Nanobody variants against the curli assembly protein CsgC: a review of mutations at the modelled interface

The target was CsgC from Hymenobacter psychrotolerans, possibly a single domain of it, with this sequence: MALKLFLGLIMASLFQGVPKAQLPCQASIIFQQPEAGQLSVQAQCQNNTAAEFRIRYDMVQEKQGPSGSTSNRQSGWATVGAGQRKILSSIRLSMQPADAYSVQLRIFDQQGQLVAQDSLVRPAR
The binder was a nanobody of 113 residues, which began as: DVQLQASGGGSVQAGGSLRLSCVASQNLPPDTVMGWYRQVPGSQRERVALILDVFVFYAGSVEGRFTISRDNAKNSIYLQMNNLKPEDSAVYYCRAFNEDDYWGQGTQVTVSS

Computed backbone of the complex, before any changes:
């Protein structure tokens, strides 16, 4: 009885106190505007664990509007150190206010399971 | 140090509307990305909407229903949420990101059937 209560308290503390430790990786799409009319789009992975891991990433983006239509896919493998925030890929593109844009970042473990994702849509204006 | 104060959450029925507000304690550089994230217990925080200068971006699940906006005079961003669905129920957090990363405390949105 005492051992079950002790284990229960430990599990509850770990669950409540370290929510990010449940998620091995966090995917982020980071936007920057280096110059007017230009958008920098970066794929990042934050390793929230104490162990190095190897991932495969896939970033798909589409743009449509006055500047024309484009579609781009960037993918590869990366090793992300314990606690590291690693830039996986980066692209710069011209962007006008009327352009529609979408981007999706997916991160997979070595077994091919999706472990993190991020996505965004910019509607046409 | 920058503090973000989010407000405007509450309970509504499906199809309803809410407007969230986030006030920064001081002016932020114009290259600061500001936005809204949401989290359901047991899940990762997911990005909902971002604003960078004149560019706005949305999660596909909210595009067409949610509108992010900014009022520089009040150091504030807003999230107008229309046609709310039960799946939109979450704690909503505002974020400001440049060289530094700031988060607000969150505001609860509950949408009932």
């Amino acid at each position: 009885m005492a051992l079950k209560l002790f284990l229960g308290l430990i599990m509850a503390s770990l669950f409540q106190g370290v929510p990010k430790a449940q998620l091995p990786c966090q995917a982020s799409i980071i936007f920057q505007q280096p110059e007017a009319g230009q958008l920098s789009v970066q794929a990042q992975c934050q390793n929230n664990t104490a162990a190095e891991f190897r991932i495969r990433y896939d970033m798909v983006q589409e743009k449509q509007g006055p500047s024309g239509s484009t579609s781009n896919r960037q993918s590869g493998w990366a090793t992300v150190g314990a606690g590291q925030r690693k830039i996986l890929s980066s692209i710069r593109l011209s962007m006008q206010p009327a352009d529609a844009y979408s981007v999706q970042l997916r991160i997979f473990d070595q077994q091919g399971q999706l472990v993190a994702q991020d996505s965004l849509v910019r509607p046409a204006r | 140090d920058v503090q973000l104060q989010a407000s405007g959450g509450g309970s509504v029925q499906a199809g309803g509307s809410l407007r969230l507000s986030c006030v920064a304690s001081q002016n932020l550089p114009p290259d600061t990305v500001m936005g809204w994230y949401r989290q359901v217990p047991g899940s990762q925080r997911e990005r909902v909407a971002l604003i960078l200068d004149v560019f706005v971006f949305y999660a596909g699940s909210v595009e067409g229903r949610f509108t992010i906006s900014r009022d520089n005079a009040k150091n504030s961003i807003y999230l107008q949420m229309n046609n709310l669905k039960p799946e939109d129920s979450a704690v909503y957090y505002c974020r400001a990101f440049n060289e530094d990363d700031y988060w607000g405390q969150g505001t609860q949105v509950t949408v009932s059937s």

CsgC belongs to the bacterial system that builds curli fibres. The site on it combined strand residues (Gln26, Ile29 to Gln32, Leu39, Tyr101 and Asp118 to Arg122) with loop residues (Gln33, Pro34, Met95 to Pro97 and Pro123). It therefore offered a greasy centre around Phe31, Leu39, Tyr101 and Leu120, with polar and charged groups at its rim. Binder residues are numbered sequentially along the chain.

In the starting model, the binder's second loop (CDR2) did most of the work. Its Phe57 sat against target Phe31, Leu39, Tyr101, Leu120 and Arg122, while Leu50 and Leu52 covered Phe31. Tyr58 paired backbone to backbone with target Val121. From the framework, Arg47 formed a salt bridge with target Asp118 and a hydrogen bond to the backbone of Ile29. All structures and outcomes here are computed: each effect is a structure prediction model's judgement of the interface, and no experiment has confirmed any of them.

The first variant carried p.Phe57Arg, in CDR2. The old phenylalanine filled the greasy centre of the site, touching target Phe31, Leu39, Tyr101, Leu120 and Arg122. The variant was predicted to bind far worse than the starting design, which stayed the best design so far. The model could not place Arg57 reliably, so its contacts are unknown; a likely reason is the cost of putting a charge among greasy residues.

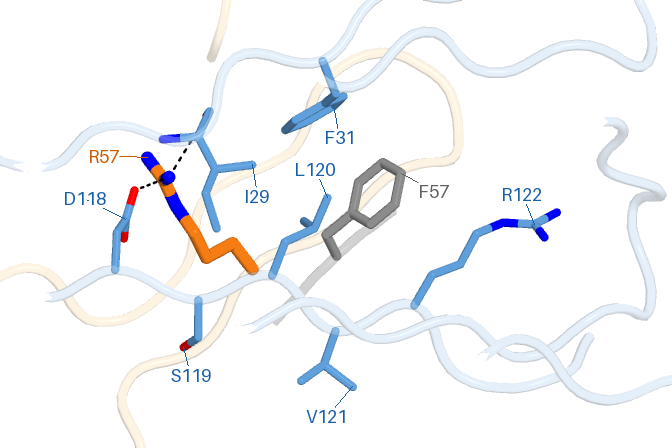
Binder p.Phe57Arg, old side chain gray and new one orange, with target residues including Phe31, Leu120 and Arg122 in blue. Throughout, dashed lines are the polar contacts of just the one model drawn; some don't hold up in repeat predictions, and the text doesn't count them.

Next came p.Leu50Lys, at the start of CDR2, where the leucine lay against target Phe31. This variant was predicted to bind worse, and the mutation was dropped. Lys50 still touched Phe31, reached Leu120 and hydrogen-bonded to the backbone of Ile29. However, Arg47 exchanged its own bond to the Ile29 backbone for one to Ser119, and Asp53 lost its bond to target Gln33. The new bond probably did not repay the cost of a charge beside Phe31.

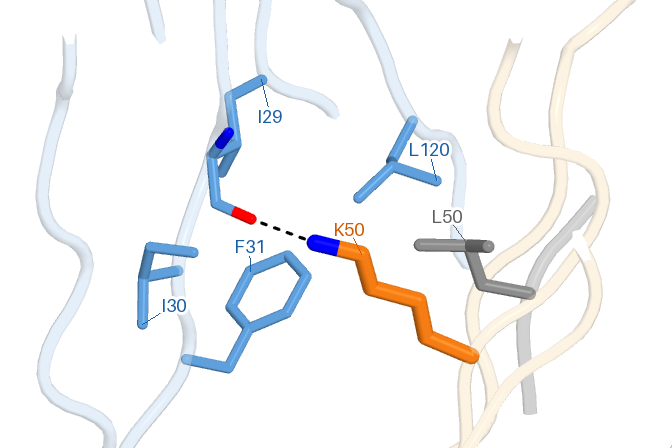
Binder p.Leu50Lys beside target Ile29, Ile30, Phe31 and Leu120.

The variant p.Phe55Tyr + p.Phe97Arg changed CDR2 and CDR3 together. Phe55 had rested on target Gln33, Met95 and Arg122, while Phe97 made only slight contact with Ile30. The pair was predicted to bind better, and both mutations were carried forward. Tyr55 touched Leu39, Met95 and Arg122 and hydrogen-bonded to the backbone of Met95; Arg97 lay on Ile30 and bonded to the backbone of Phe31. Added polar reach at the rim plausibly helped, though the two contributions cannot be separated.

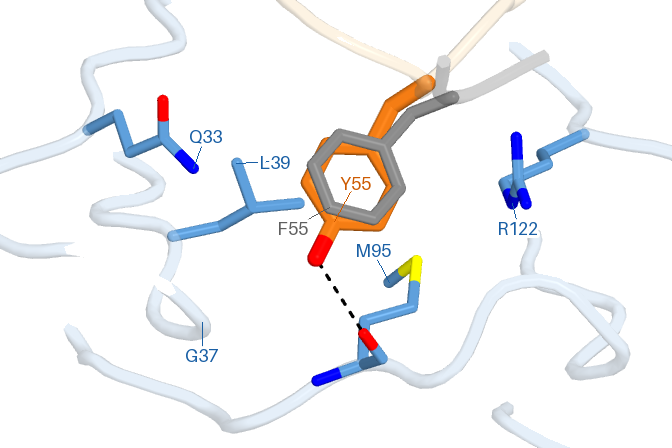
Binder p.Phe55Tyr with target Gln33, Leu39, Met95 and Arg122 among the residues drawn.

In p.Asp53Gln + p.Phe57Tyr, both mutations fell in CDR2. Asp53 had been hydrogen-bonded to target Gln33, and Phe57 still occupied the greasy centre. The model predicted a large loss, so neither mutation was kept. Gln53 retained the bond to Gln33, and Tyr57 touched the same residues as before plus Leu39, although Leu52 lost its hold on Phe31. The contacts explain little of this result; an added hydroxyl in greasy surroundings may have carried a cost.

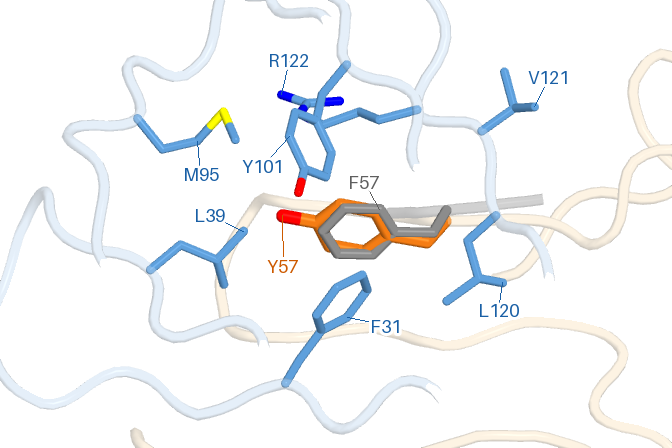
Binder p.Phe57Tyr among target residues including Phe31, Leu39, Tyr101 and Leu120.

The variant p.Phe57Leu + p.Ala59Ile again altered the centre, together with a residue near the end of CDR2 that only grazed target Ser119 and Leu120. It was predicted to bind far worse than the best design so far, which was left unchanged. Leu57 listed the same partners as Phe57 (Phe31, Tyr101, Leu120 and Arg122), and Ile59 added nothing, while Asp53 lost its bond to Gln33. Leucine lacks an aromatic ring, which may have made the packing poorer.

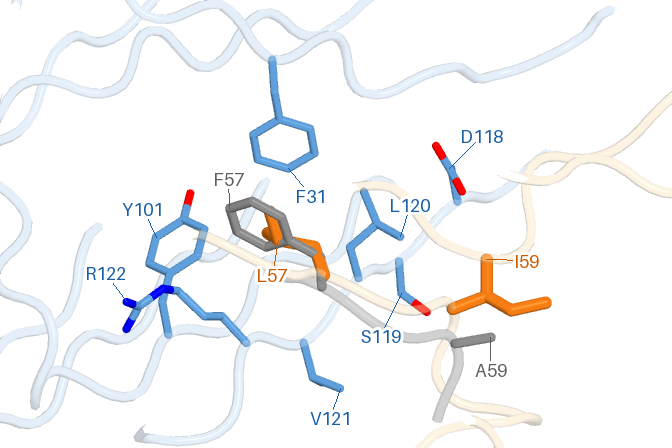
Binder p.Phe57Leu and p.Ala59Ile near target Phe31, Tyr101, Ser119 and Leu120.

With p.Val54Ile + p.Phe57Leu, the leucine was paired with a different CDR2 neighbour. Val54 had made only passing contact with target Arg122. The prediction was again a large loss, and both mutations were discarded. Ile54 now touched Pro97, and Leu57 kept all the listed partners of Phe57. That extra contact evidently did not compensate, and loss of the aromatic ring remains a reasonable suspect.

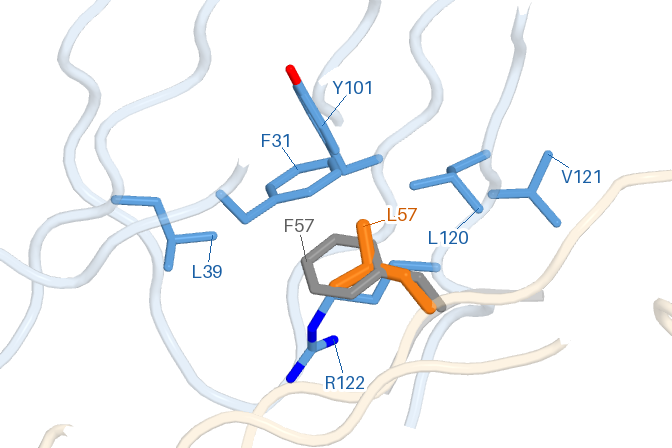
Binder p.Phe57Leu with target Phe31, Leu39, Tyr101 and Leu120 among the residues drawn.

The variant p.Leu52Ile + p.Val56Pro touched two more CDR2 positions. Leu52 covered target Phe31, Gln32 and Gln33, whereas Val56 just brushed Val121 and Arg122. It was predicted to bind worse and was not adopted. Ile52 held Phe31 and gained Pro34, but Asp53 lost its bond to Gln33 and Tyr55 its contact with Leu39. Proline's rigidity may have disturbed the loop, though the pairing leaves that unproven.

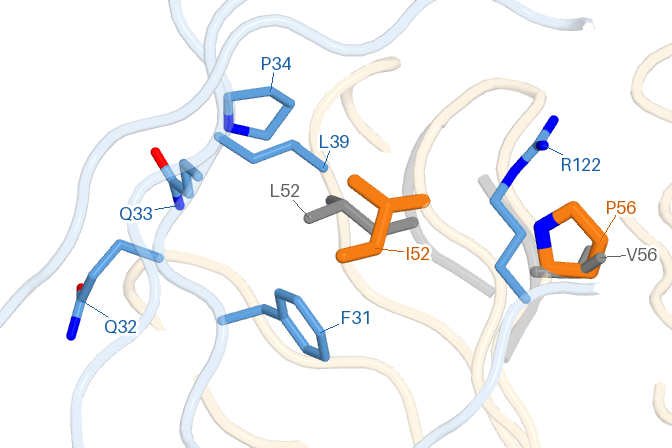
Binder p.Leu52Ile and p.Val56Pro near target Phe31, Gln33, Pro34 and Arg122.

A single mutation followed, p.Val56Ala, at the CDR2 position where valine had only brushed target Val121 and Arg122. The variant was predicted to bind better, and Ala56 joined the best design so far. The backbone of residue 56 now hydrogen-bonded to Arg122, Val54 reached Pro97, and Tyr55 touched Gln96 while giving up Leu39. The smaller side chain may have let the loop settle closer.

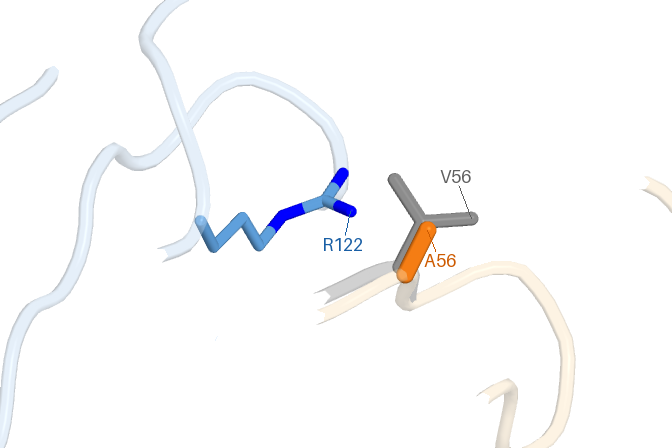
Binder p.Val56Ala beside target Arg122.

In p.Leu52Ile + p.Phe57Ile, two greasy CDR2 residues both became isoleucine. Leu52 lay on target Phe31, Gln32 and Gln33; Phe57 covered Phe31, Leu39, Tyr101, Leu120 and Arg122. A large loss was predicted, and the best design so far kept Leu52 and Phe57. Neither new side chain could be placed with confidence, so contacts offer no explanation. The missing aromatic ring at position 57 is one possible cause.

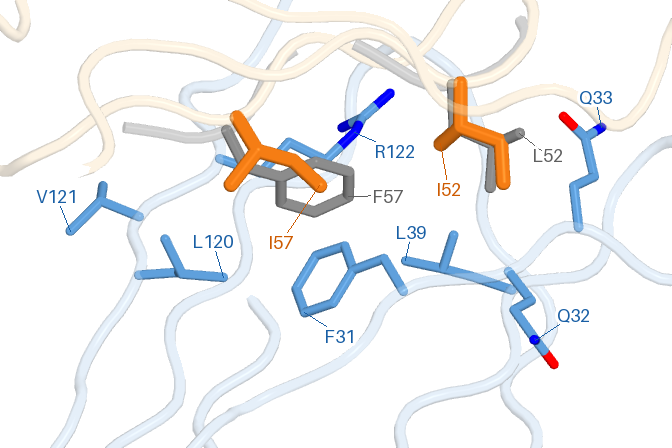
Binder p.Leu52Ile and p.Phe57Ile near target Phe31, Gln33, Leu39 and Leu120.

The variant p.Tyr55Pro + p.Arg97Val revisited both positions changed earlier in CDR2 and CDR3. Tyr55 touched target Met95, Gln96, Pro97 and Arg122 and bonded to the Met95 backbone, while Arg97 bonded to the backbone of Phe31. The variant was predicted to bind far worse and was set aside. Pro55 kept only Met95 and Arg122, and Val97 had no steady contact. Neither replacement side chain can form a hydrogen bond, which fits the loss of both.

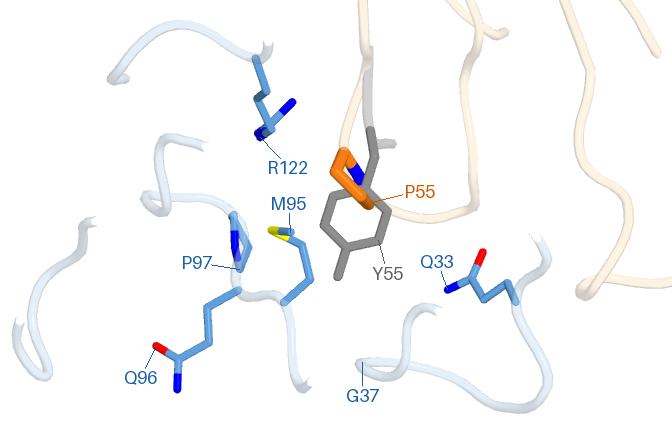
Binder p.Tyr55Pro near target Met95, Gln96, Pro97 and Arg122.

With p.Val33Leu + p.Leu50Thr, the changes lay in CDR1 and CDR2, both facing target Phe31: Val33 at its edge, Leu50 in firmer contact. The variant was predicted to bind worse, so Val33 and Leu50 stayed. Both new residues still met Phe31 much as before, but Arg97 lost its bond to the Phe31 backbone. Threonine's smaller, more polar side chain may suit this greasy spot less well, though the variant does not isolate it.

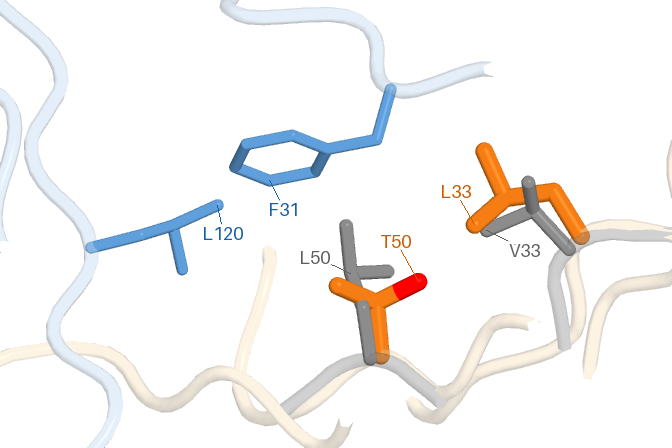
Binder p.Val33Leu and p.Leu50Thr beside target Phe31 and Leu120.

The variant p.Tyr55Gln + p.Phe57Ile replaced two aromatic CDR2 residues, the first resting on target Met95, Gln96, Pro97 and Arg122, the second in the greasy centre. It was predicted to bind far worse, and neither mutation went forward. The model placed neither new side chain reliably. Losing two aromatic rings at once is a plausible cause, but their shares are unknown.

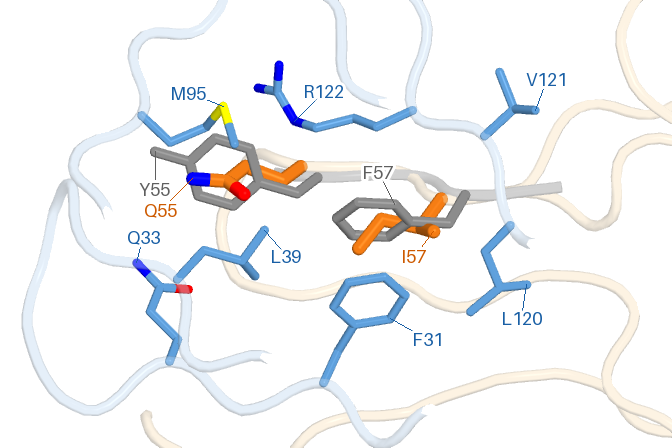
Binder p.Tyr55Gln and p.Phe57Ile near target Phe31, Leu39, Met95 and Arg122.

In CDR1, p.Val33Ala was tried alone where valine skimmed target Phe31. Predicted binding was essentially unchanged, and Val33 was retained. Ala33 skimmed Phe31 in the same way. Around it, Tyr55 exchanged Gln96 for Leu39, and Arg97 lost its bond to the Phe31 backbone and came near the like-charged target Arg85. Such a light contact probably had little to lose from a smaller side chain.

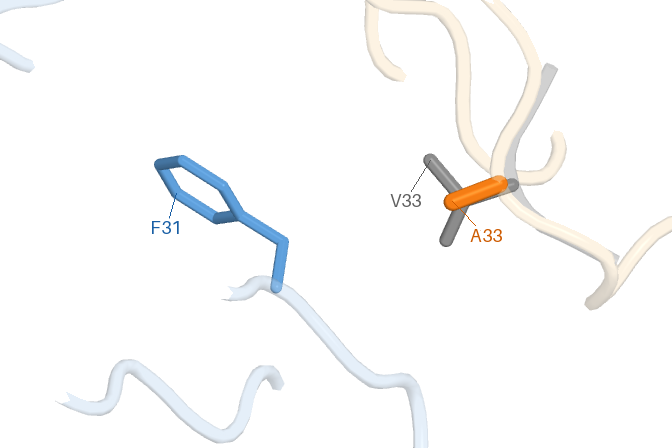
Binder p.Val33Ala beside target Phe31.

The variant p.Leu50Asp + p.Leu52Lys put opposite charges at two CDR2 positions. Leu50 lay on target Phe31, and Leu52 on Phe31, Gln32 and Gln33. The predicted loss was large, and both leucines stayed. Asp50 still touched Phe31, but Lys52 kept only Gln33, and Asp53 lost its bond to that same glutamine. Charges probably fit poorly against the Phe31 surface.

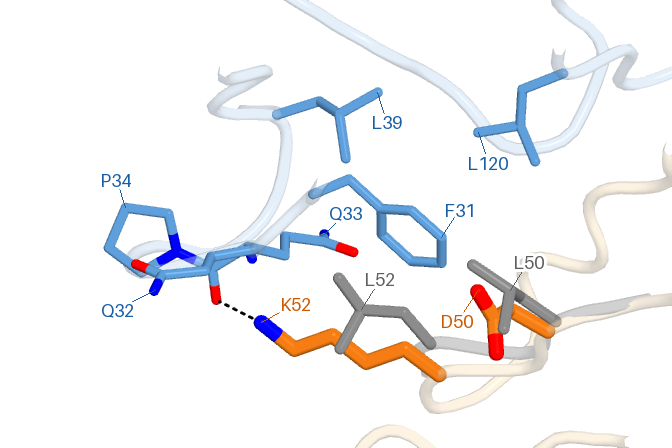
Binder p.Leu50Asp and p.Leu52Lys near target Phe31, Gln32, Gln33 and Leu120.

In p.Asp31Asn + p.Leu52Ile, a CDR1 residue without steady target contact changed alongside Leu52, which still covered target Phe31, Gln32 and Gln33. This variant was predicted to bind better, and both mutations were carried forward. Asn31 hydrogen-bonded to Gln33 and touched Pro34; Ile52 lay on Phe31, Pro34 and Leu39. The new polar contact with Gln33 may have contributed, but the pair must share the credit.

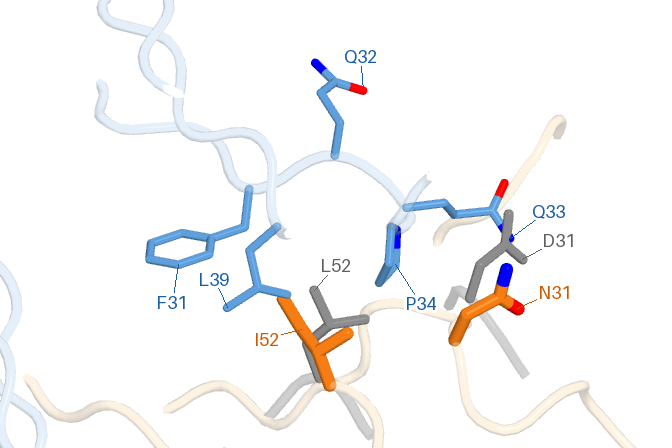
Binder p.Asp31Asn and p.Leu52Ile near target Phe31, Gln33, Pro34 and Leu39.

The variant p.Tyr55Val + p.Asn98Ser combined CDR2 and CDR3 again. Tyr55 touched target Met95, Gln96, Pro97 and Arg122 and bonded to the Met95 backbone; Asn98 only grazed Gln33. It was predicted to bind worse, and the best design so far kept both original residues. Val55 held Met95 and Arg122 alone, and Ser98 made no steady contact. The smaller, nonpolar valine cannot replace tyrosine's hydrogen bond, a likely part of the loss.

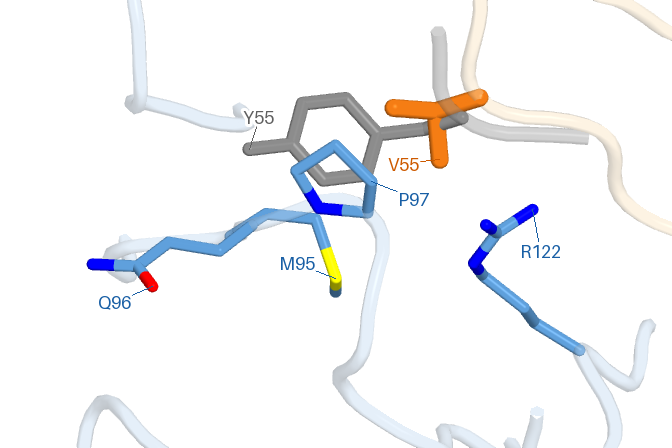
Binder p.Tyr55Val near target Met95, Gln96, Pro97 and Arg122.

Then came p.Asp53Ser, in CDR2. In the best design so far, Asp53 no longer had a steady contact with the target. The variant was predicted to bind about equally well, and Asp53 was kept. Ser53 merely grazed target Gln33, so there was probably little interaction to gain or lose.

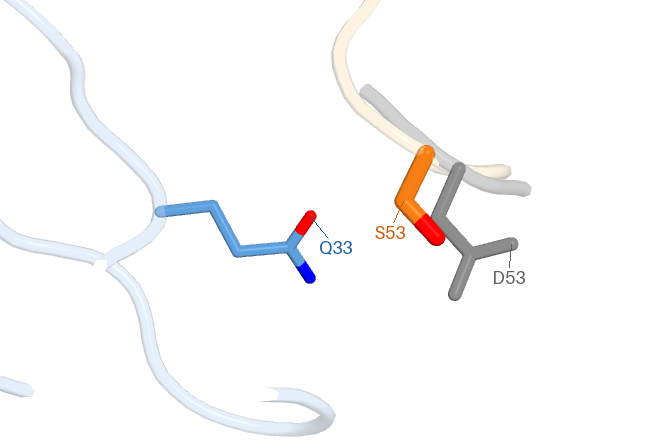
Binder p.Asp53Ser beside target Gln33.

The variant p.Val33Leu tested this CDR1 mutation alone, where valine lightly touched target Phe31, Gln32 and Gln33. It was predicted to bind worse, and Val33 remained. Leu33 grazed only Phe31, and Arg97 lost its bond to the Phe31 backbone. That lost bond cannot be the full explanation, since Val33Ala lost it too without a predicted change; leucine's extra bulk may be harder to accommodate.

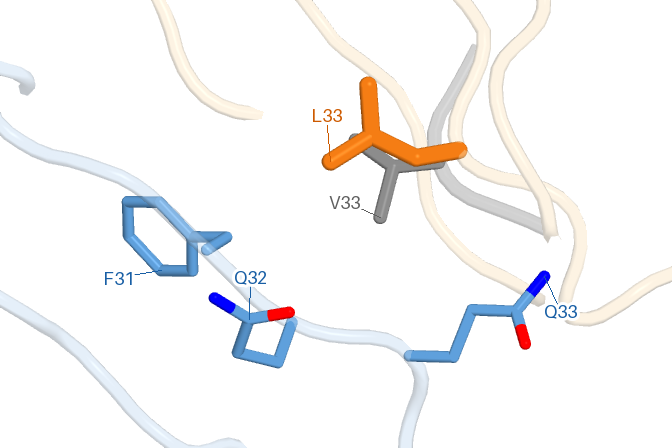
Binder p.Val33Leu near target Phe31, Gln32 and Gln33.

The best design overall combined p.Asp31Asn, p.Leu52Ile, p.Phe55Tyr, p.Val56Ala and p.Phe97Arg, and was predicted to bind far better than the starting design. Its sequence is: DVQLQASGGGSVQAGGSLRLSCVASQNLPPNTVMGWYRQVPGSQRERVALIIDVYAFYAGSVEGRFTISRDNAKNSIYLQMNNLKPEDSAVYYCRARNEDDYWGQGTQVTVSS

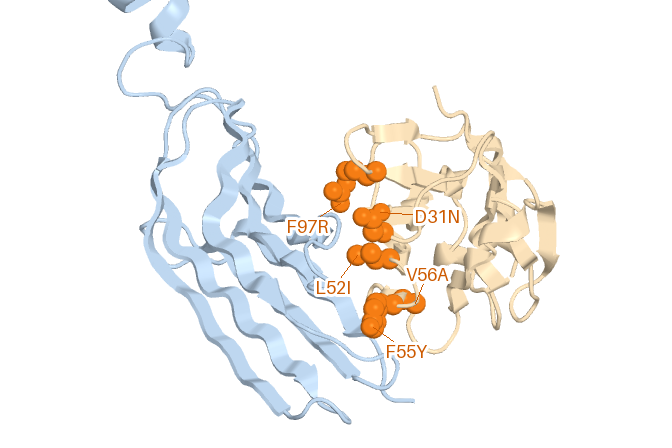
The whole final complex, target pale blue and binder pale orange, with side chains that differ from the start shown as orange spheres.

Taken together, the predictions favor a binder that fills the target's greasy centre with an aromatic side chain and makes polar contacts around it. Position 57 mattered most clearly. Phenylalanine there was never bettered: arginine alone brought a large predicted loss, as did every variant containing tyrosine, leucine or isoleucine, though those always came with a second mutation. Position 50 favored a greasy leucine over lysine, and probably over threonine or aspartate, which were tested only in pairs. Position 52 also called for a greasy side chain. Isoleucine worked alongside Asn31, yet appeared in losing pairs too, so its own effect is unsettled.

At the rim, tyrosine at 55 could cover Met95 to Pro97 and Arg122 while bonding to the Met95 backbone; proline, glutamine and valine all featured in losing pairs. Arginine at 97 could bond to the Phe31 backbone, and asparagine at 31 could reach Gln33, but both arrived with partners and deserve testing alone. Position 56 favored small alanine, the one gain traced to a single mutation. Position 33 accepted valine or alanine but not the bulkier leucine, and position 53 tolerated serine.

Arg47, with its salt bridge to target Asp118, and Tyr58, with its backbone pairing to Val121, were never varied, so they are best preserved until tested. The main things to avoid are charges against Phe31 and the greasy centre, and the loss of the aromatic ring at 57. A new contact alone is weak evidence: several variants gained one and were still predicted to bind worse.